# Reading a minibinder interface, one side chain at a time

A loop tyrosine, with acidic residues nearby, is the most distinctive feature of this site on Coil containing protein from unclassified Caudoviricetes. An 82-residue minibinder meets the site with its third and fourth helices. All structures and binding effects here are computed rather than measured, and may be mistaken.

Target sequence: MTKSKVKISKEMAEAEVRTFLEAHYIDVDTEDMEEEEASTMGAIISALARPIKKGRATIDGKKYTLELLDPQGDLKEVSFEGMNFHALTYAGRAKSGDGMAMEGHVIAAMCKVTYAELCKMTIQDWSTLNNLKKVFMSA

Starting binder: SNIQLEILRRLRAISPPIAQPVVDQAIADVEAGPMTFDQVMNALMRHIYEKRRREGIPRALYKALRKMFVIEASQIEAEVTQ

This is the structural model for those sequences.
């Protein structure tokens, strides 16, 4: 547990997520987004805010830290500090007939966990990490 | 470093005119001190983000340029380091 277990409002948690994304140079201003893109961005922001609202995740500057619902030995939390651009070259060179495995390897590299550790996470935690990958890759 | 400058020179060569000043800013950053590839990519992301906010670049164009930087620079880096 890094910074806080105190629950905050949905609005405060979403504001923290927006600030985190902007610190990584991701434009989250929806004014000139088309309706579908704005809806998708809003859903991602809400999904990333939900663990923060519940006291399971924190943002400290450019670092998003998620406490795992089902810890794995010594792995009790994962942190994301921005895009690992070398991970993209790994994904581009991975031989894969399984797009899901490729996505998992990118997520694992970004979050600095093994692919095996990622595959044992709850679907809730997987979904949170996947939303981080989505927003950083789609910008 | 020479590797990062080579990557940026190749990236500049394939960049549309609107993106070339962004690449030039990253070149200047590398010339001011050694940078890793990840640091170069983060500089490109910062420079295009700041340009969009300063100049009001349309979002669709900003996203296309950001995506081009990520894809093309990563490909060039793999080629240069092979």
């Amino acid at each position: 547990m890094t910074k806080s277990k105190v629950k905050i409002s949905k609005e405060m948690a979403e504001a923290e997520v927006r600030t985190f994304l902007e610190a990584h140079y991701i434009d989250v201003d929806t004014e000139d987004m088309e309706e579908e893109e704005a809806s998708t961005m809003g859903a991602i922001i809400s999904a990333l805010a939900r663990p923060i609202k519940k006291g399971r995740a924190t943002i400290d500057g450019k670092k998003y830290t998620l406490e795992l619902l089902d810890p794995q030995g010594d792995l009790k939390e994962v942190s994301f500090e921005g895009m690992n651009f070398h991970a993209l070259t790994y994904a581009g060179r991975a031989k894969s007939g399984d797009g899901m495995a490729m996505e998992g390897h990118v997520i694992a590299a970004m979050c600095k966990v093994t692919y095996a550790e990622l595959c044992k996470m709850t679907i809730q935690d997987w979904s949170t990490l996947n939303n981080l990958k989505k927003v950083f890759m789609s910008a | 470093s020479n590797i990062q400058l080579e990557i940026l020179r190749r990236l500049r060569a394939i960049s549309p005119p609107i993106a070339q000043p962004v690449v030039d800013q990253a070149i200047a950053d590398v010339e001011a001190g050694p940078m890793t590839f990840d640091q170069v990519m983060n500089a490109l992301m910062r420079h295009i983000y700041e340009k969009r906010r300063r100049e009001g670049i349309p979002r669709a164009l900003y996203k296309a340029l950001r995506k081009m930087f990520v894809i093309e620079a990563s490909q060039i880096e793999a080629e240069v380091t092979q």

The tyrosine is target Y25, and a second target patch lies around F85 and H86. Each variant is made from the baseline, the best design so far, and compared with it.

## 1. E77R

Binder E77, in helix 4, hydrogen-bonds to target H86. If the binder takes on E77R, its predicted engagement is enhanced. Arginine bonds to target T89 instead, perhaps thanks to its longer reach, while binder F37 loses contact with target H86. E77R joins the baseline.

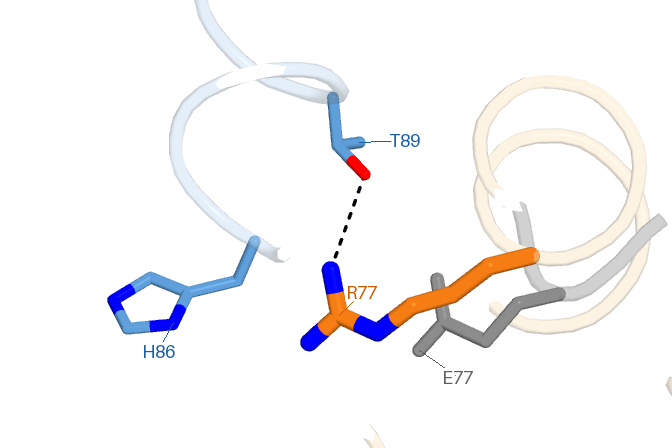
E77R, with the old side chain gray, the new one orange, and target H86 and T89 blue. In every panel, a dashed line is a polar contact in that particular model; the text goes by what most predictions agree on, which may be fewer bonds.

## 2. R52E

Binder R52, in helix 3, forms salt bridges with target D27 and D32. Relative to the baseline, R52E is predicted to strongly disfavor complex formation. Both bridges vanish, and glutamate sits near D27, where like charges probably repel.

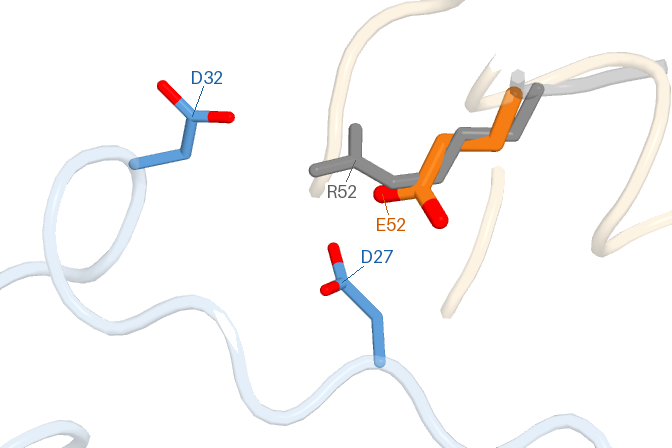
R52E beside target D27 and D32.

## 3. Y49W

Binder Y49, in helix 3, rests against target Y25 and D27. For Y49W, modelled binding worsens. Tryptophan keeps both contacts, but binder Y62 comes away from target D27, suggesting that the larger ring disturbs its neighbors.

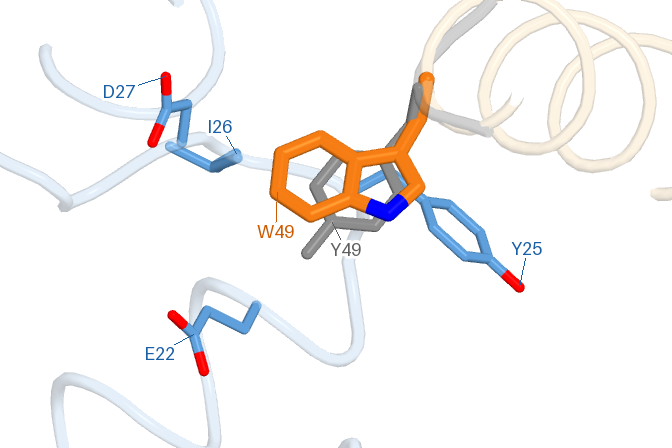
Y49W with target E22, Y25, I26 and D27.

## 4. N42I and A60K

Binder N42, in helix 3, grazes target Y25 and F85, while binder A60, in helix 4, has no lasting target contact. With N42I and A60K, engagement is expected to improve. Neither position gains contacts, although binder R53 acquires a salt bridge to target E22. The effects cannot be separated, and both replacements are carried forward.

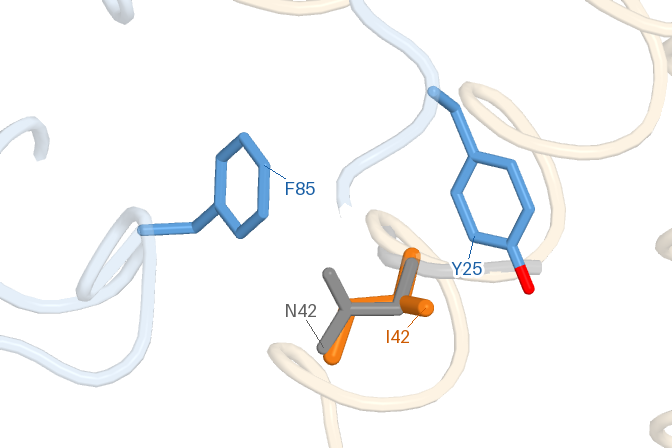
N42I near target Y25 and F85.

## 5. Y49A

In this baseline, binder Y49 lies against target Y25, I26 and D27. Y49A is predicted to make complex formation much less favorable. Alanine holds no stable contact and the binder docks differently, probably because a methyl group cannot fill the ring's space.

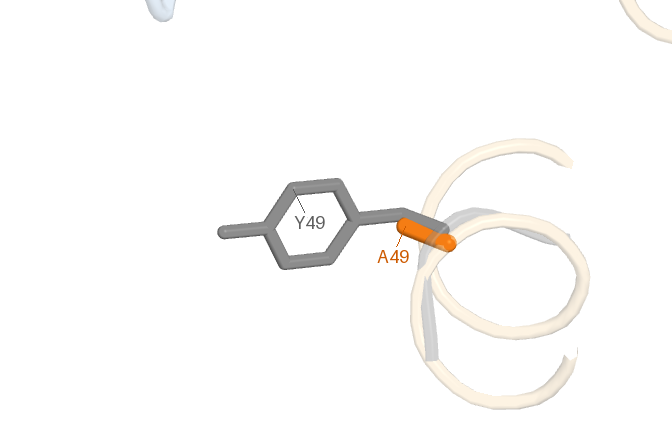
Y49A, with the old binder laid onto the new pose.

## 6. Y49M

Y49M exchanges the same binder ring, lying along target Y25 to D27, for a flexible chain. Computed binding worsens sharply. Methionine touches the same residues and binder T81 gains a hydrogen bond to target Y90, but binder Y62 loses its packing and hydrogen bond with target D27. Hydrophobic contact alone appears insufficient.

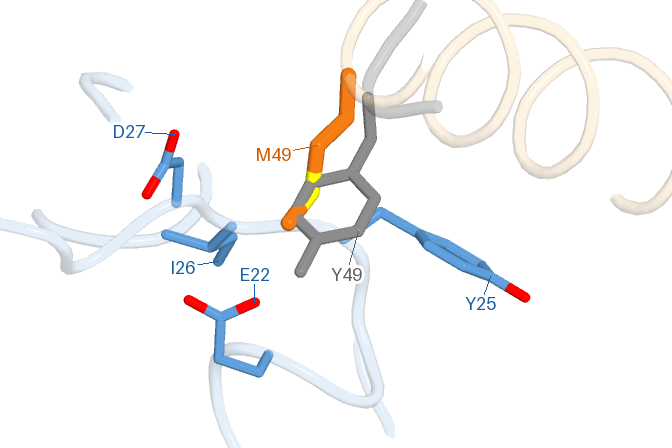
Y49M with target E22, Y25, I26 and D27.

## 7. Y49K

Binder Y49 is uncharged, though its target partners include acidic D27. If the binder takes on Y49K, predicted engagement is impaired. In a changed pose, lysine forms salt bridges with target D27 and D29, which apparently do not compensate for the ring.

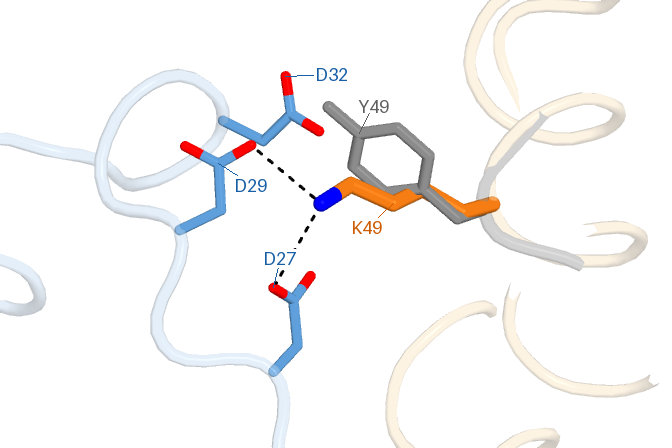
Y49K near target D27, D29 and D32, with the old binder laid onto the new pose.

## 8. R46W and Y62Q

Binder R46, in helix 3, leans on target Y25. Binder Y62, in helix 4, touches target D27 and hydrogen-bonds to the backbone of Y25 and D27. Together, R46W and Y62Q are predicted to strongly disfavor the complex. No reliable docking emerges, so new contacts cannot be read, and neither replacement can be blamed individually.

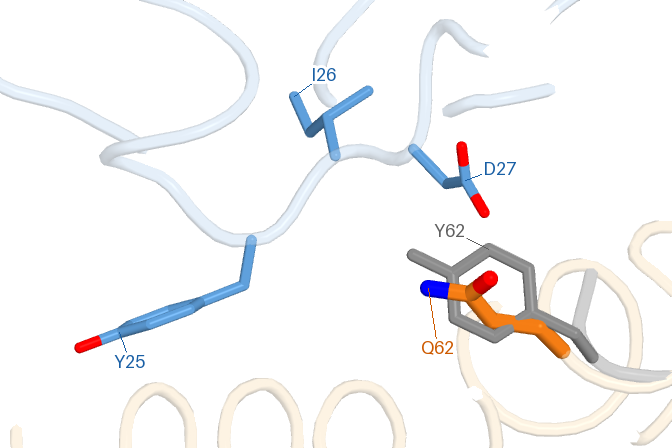
Y62Q near target Y25, I26 and D27, with the variant laid onto the earlier pose.

## 9. S74F

Binder S74, in helix 4, only brushes target F85, L88 and T89. For S74F, modelled binding weakens. Phenylalanine presses against T89, but binder F37, R53 and R77 lose their contacts with target F85, E22 and T89, respectively. The added bulk may unsettle the wider interface.

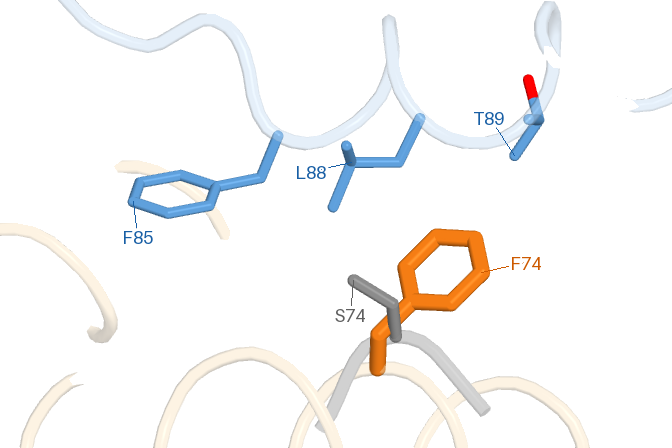
S74F beside target F85, L88 and T89.

## 10. Y49V

Y49V puts a short, branched side chain where the binder's tyrosine meets target Y25, I26 and D27. Engagement is expected to be greatly impaired. As with alanine, steady contact disappears and the pose changes, suggesting insufficient reach.

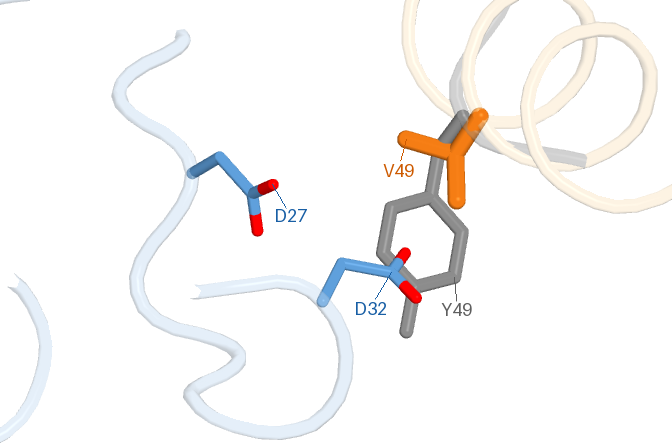
Y49V near target D27 and D32, with the old binder laid onto the new pose.

## 11. I42V

Binder I42 lightly touches target Y25 and F85. Relative to the baseline, I42V leaves predicted complex formation about the same. Valine makes equally faint contact, so the missing carbon probably matters little, although binder R77 loses its bond to target T89. The baseline keeps isoleucine.

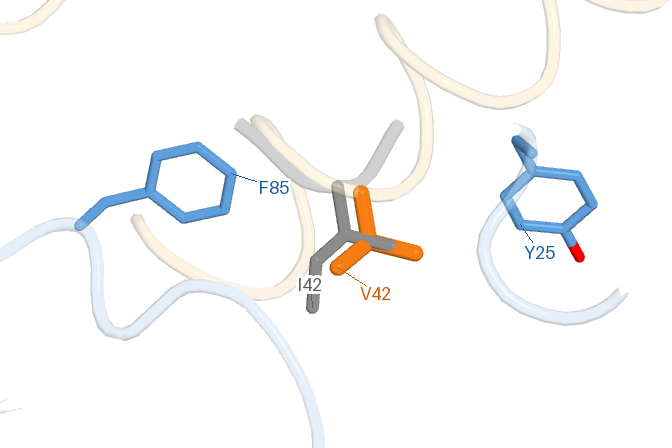
I42V near target Y25 and F85.

## 12. R46L

Binder R46 lies against target Y25. With R46L, computed binding is far worse, and the binder cannot be placed with confidence. Arginine's long chain and flat, charged tip may suit the aromatic ring, but no dependable structure confirms this explanation.

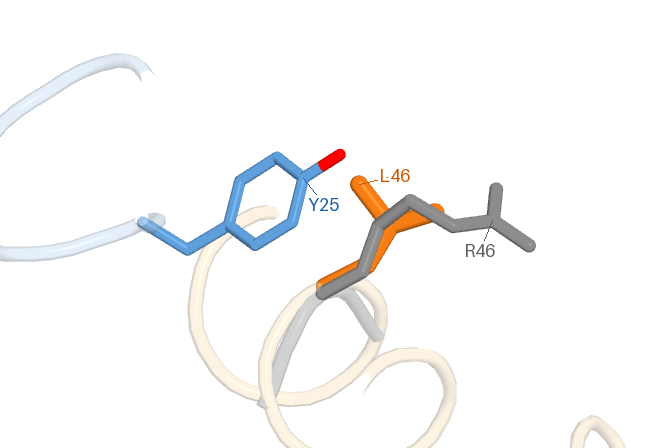
R46L beside target Y25.

## 13. R53K

Binder R53, in helix 3, forms salt bridges with target E22 and D27. If the binder takes on R53K, predicted engagement is enhanced. Lysine keeps both bridges, and binder D38 gains a hydrogen bond to the backbone of target F85. The local contacts do not explain the preference. R53K joins the baseline.

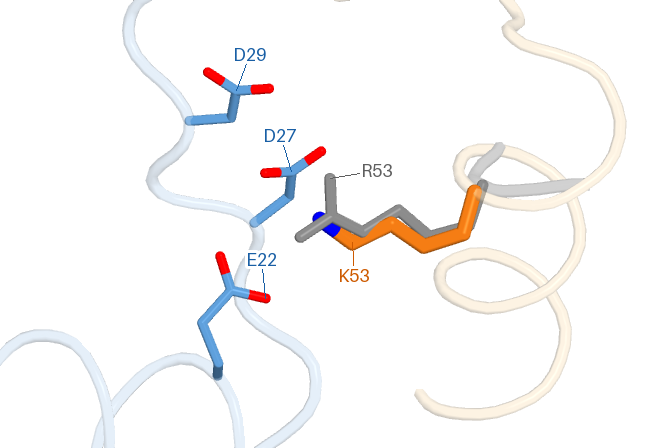
R53K with target E22, D27 and D29.

## 14. R59Q

Binder R59, in helix 4, pairs with target E37, touches M33, and hydrogen-bonds to D32 and the D27 backbone. R59Q is predicted to leave complex formation essentially unaffected. Glutamine gives up E37 but adds a bond to the backbone of target D29, while binder R66 gains contacts with target I26 and F136. These changes may offset each other, and arginine stays.

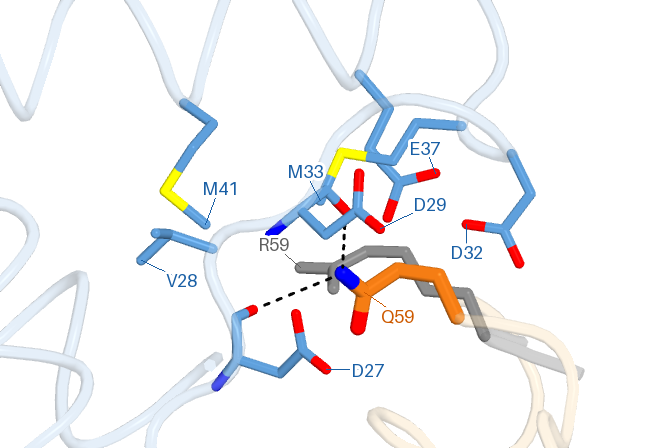
R59Q with target residues including D27, D29, D32, M33 and E37.

## 15. Y49L and R77E

Binder Y49 now hydrogen-bonds to target E22 besides covering Y25 to D27, and binder R77 touches target H86 and bonds to T89. For Y49L with R77E, modelled binding worsens greatly. Leucine retains only Y25 and D27, while glutamate bonds to H86, whose side chain binder D38 releases. Earlier variants make both replacements plausible contributors.

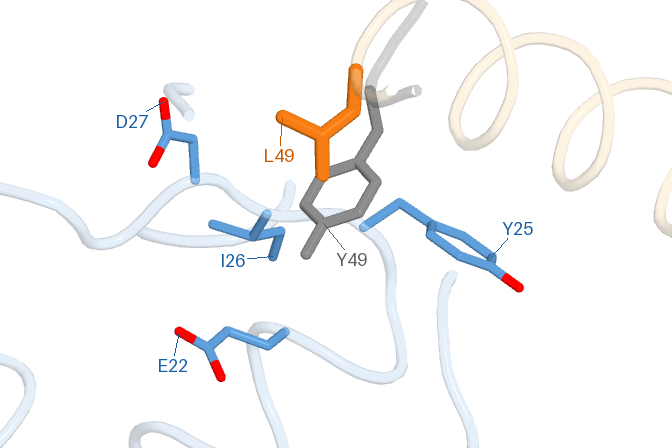
Y49L with target E22, Y25, I26 and D27.

## 16. K60R

Binder K60 has no persistent target partner. If the binder takes on K60R, engagement is expected to be preserved. Arginine also finds no partner, which probably explains the tolerance, though binder F37 loses contact with target H86 and binder D38 its bond to target F85. Lysine stays.

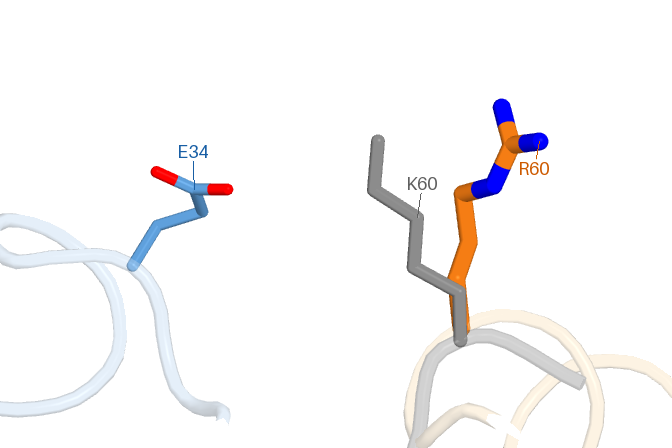
K60R near target E34.

## 17. F37V and R66W

Binder F37, in helix 3, rests on target F85 and H86. Binder R66, in helix 4, hydrogen-bonds to the backbone of target Y25 and A139. Relative to the baseline, F37V with R66W leaves predicted complex formation roughly unchanged. Valine keeps only F85, and binder D38 loses target H86. Tryptophan lies against target Y25, I26, S138 and A139 and bonds to the F136 backbone. Gains may balance losses, and neither replacement is kept.

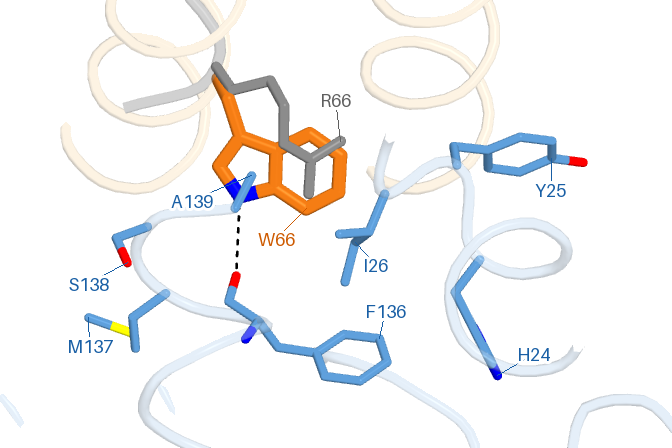
R66W with target residues including Y25, I26, F136, S138 and A139.

## What this target wants

The best design carries E77R, N42I, A60K and R53K, and is predicted to bind far better than the start, with a confidently modelled interface.

Final binder: SNIQLEILRRLRAISPPIAQPVVDQAIADVEAGPMTFDQVMIALMRHIYEKRKREGIPRKLYKALRKMFVIEASQIRAEVTQ

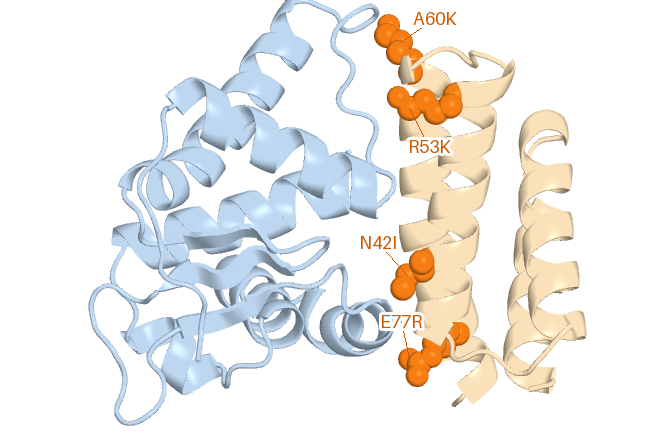
The final complex, with the target pale blue, the binder pale orange, and side chains that differ from the start as orange spheres.

Around the target's Y25 loop, the predictions favor tyrosine at binder position 49 over every alternative tried, and arginine at 46. Binder Y62 bonds to this loop's backbone, though it is never varied alone. The acidic target residues E22, D27 and D32 are best met by positive charge, with arginine at binder position 52 and lysine at 53.

At the target's F85, H86 and T89 patch, binder F37, D38 and M41 supply contacts, and the predictions prefer arginine to glutamate at 77. Binder positions 42, 59 and 60 tolerate the replacements tried. The changes predicted to be worth avoiding are negative charge at 52, leucine at 46, a bulky ring at 74, and loss of the tyrosine at 49.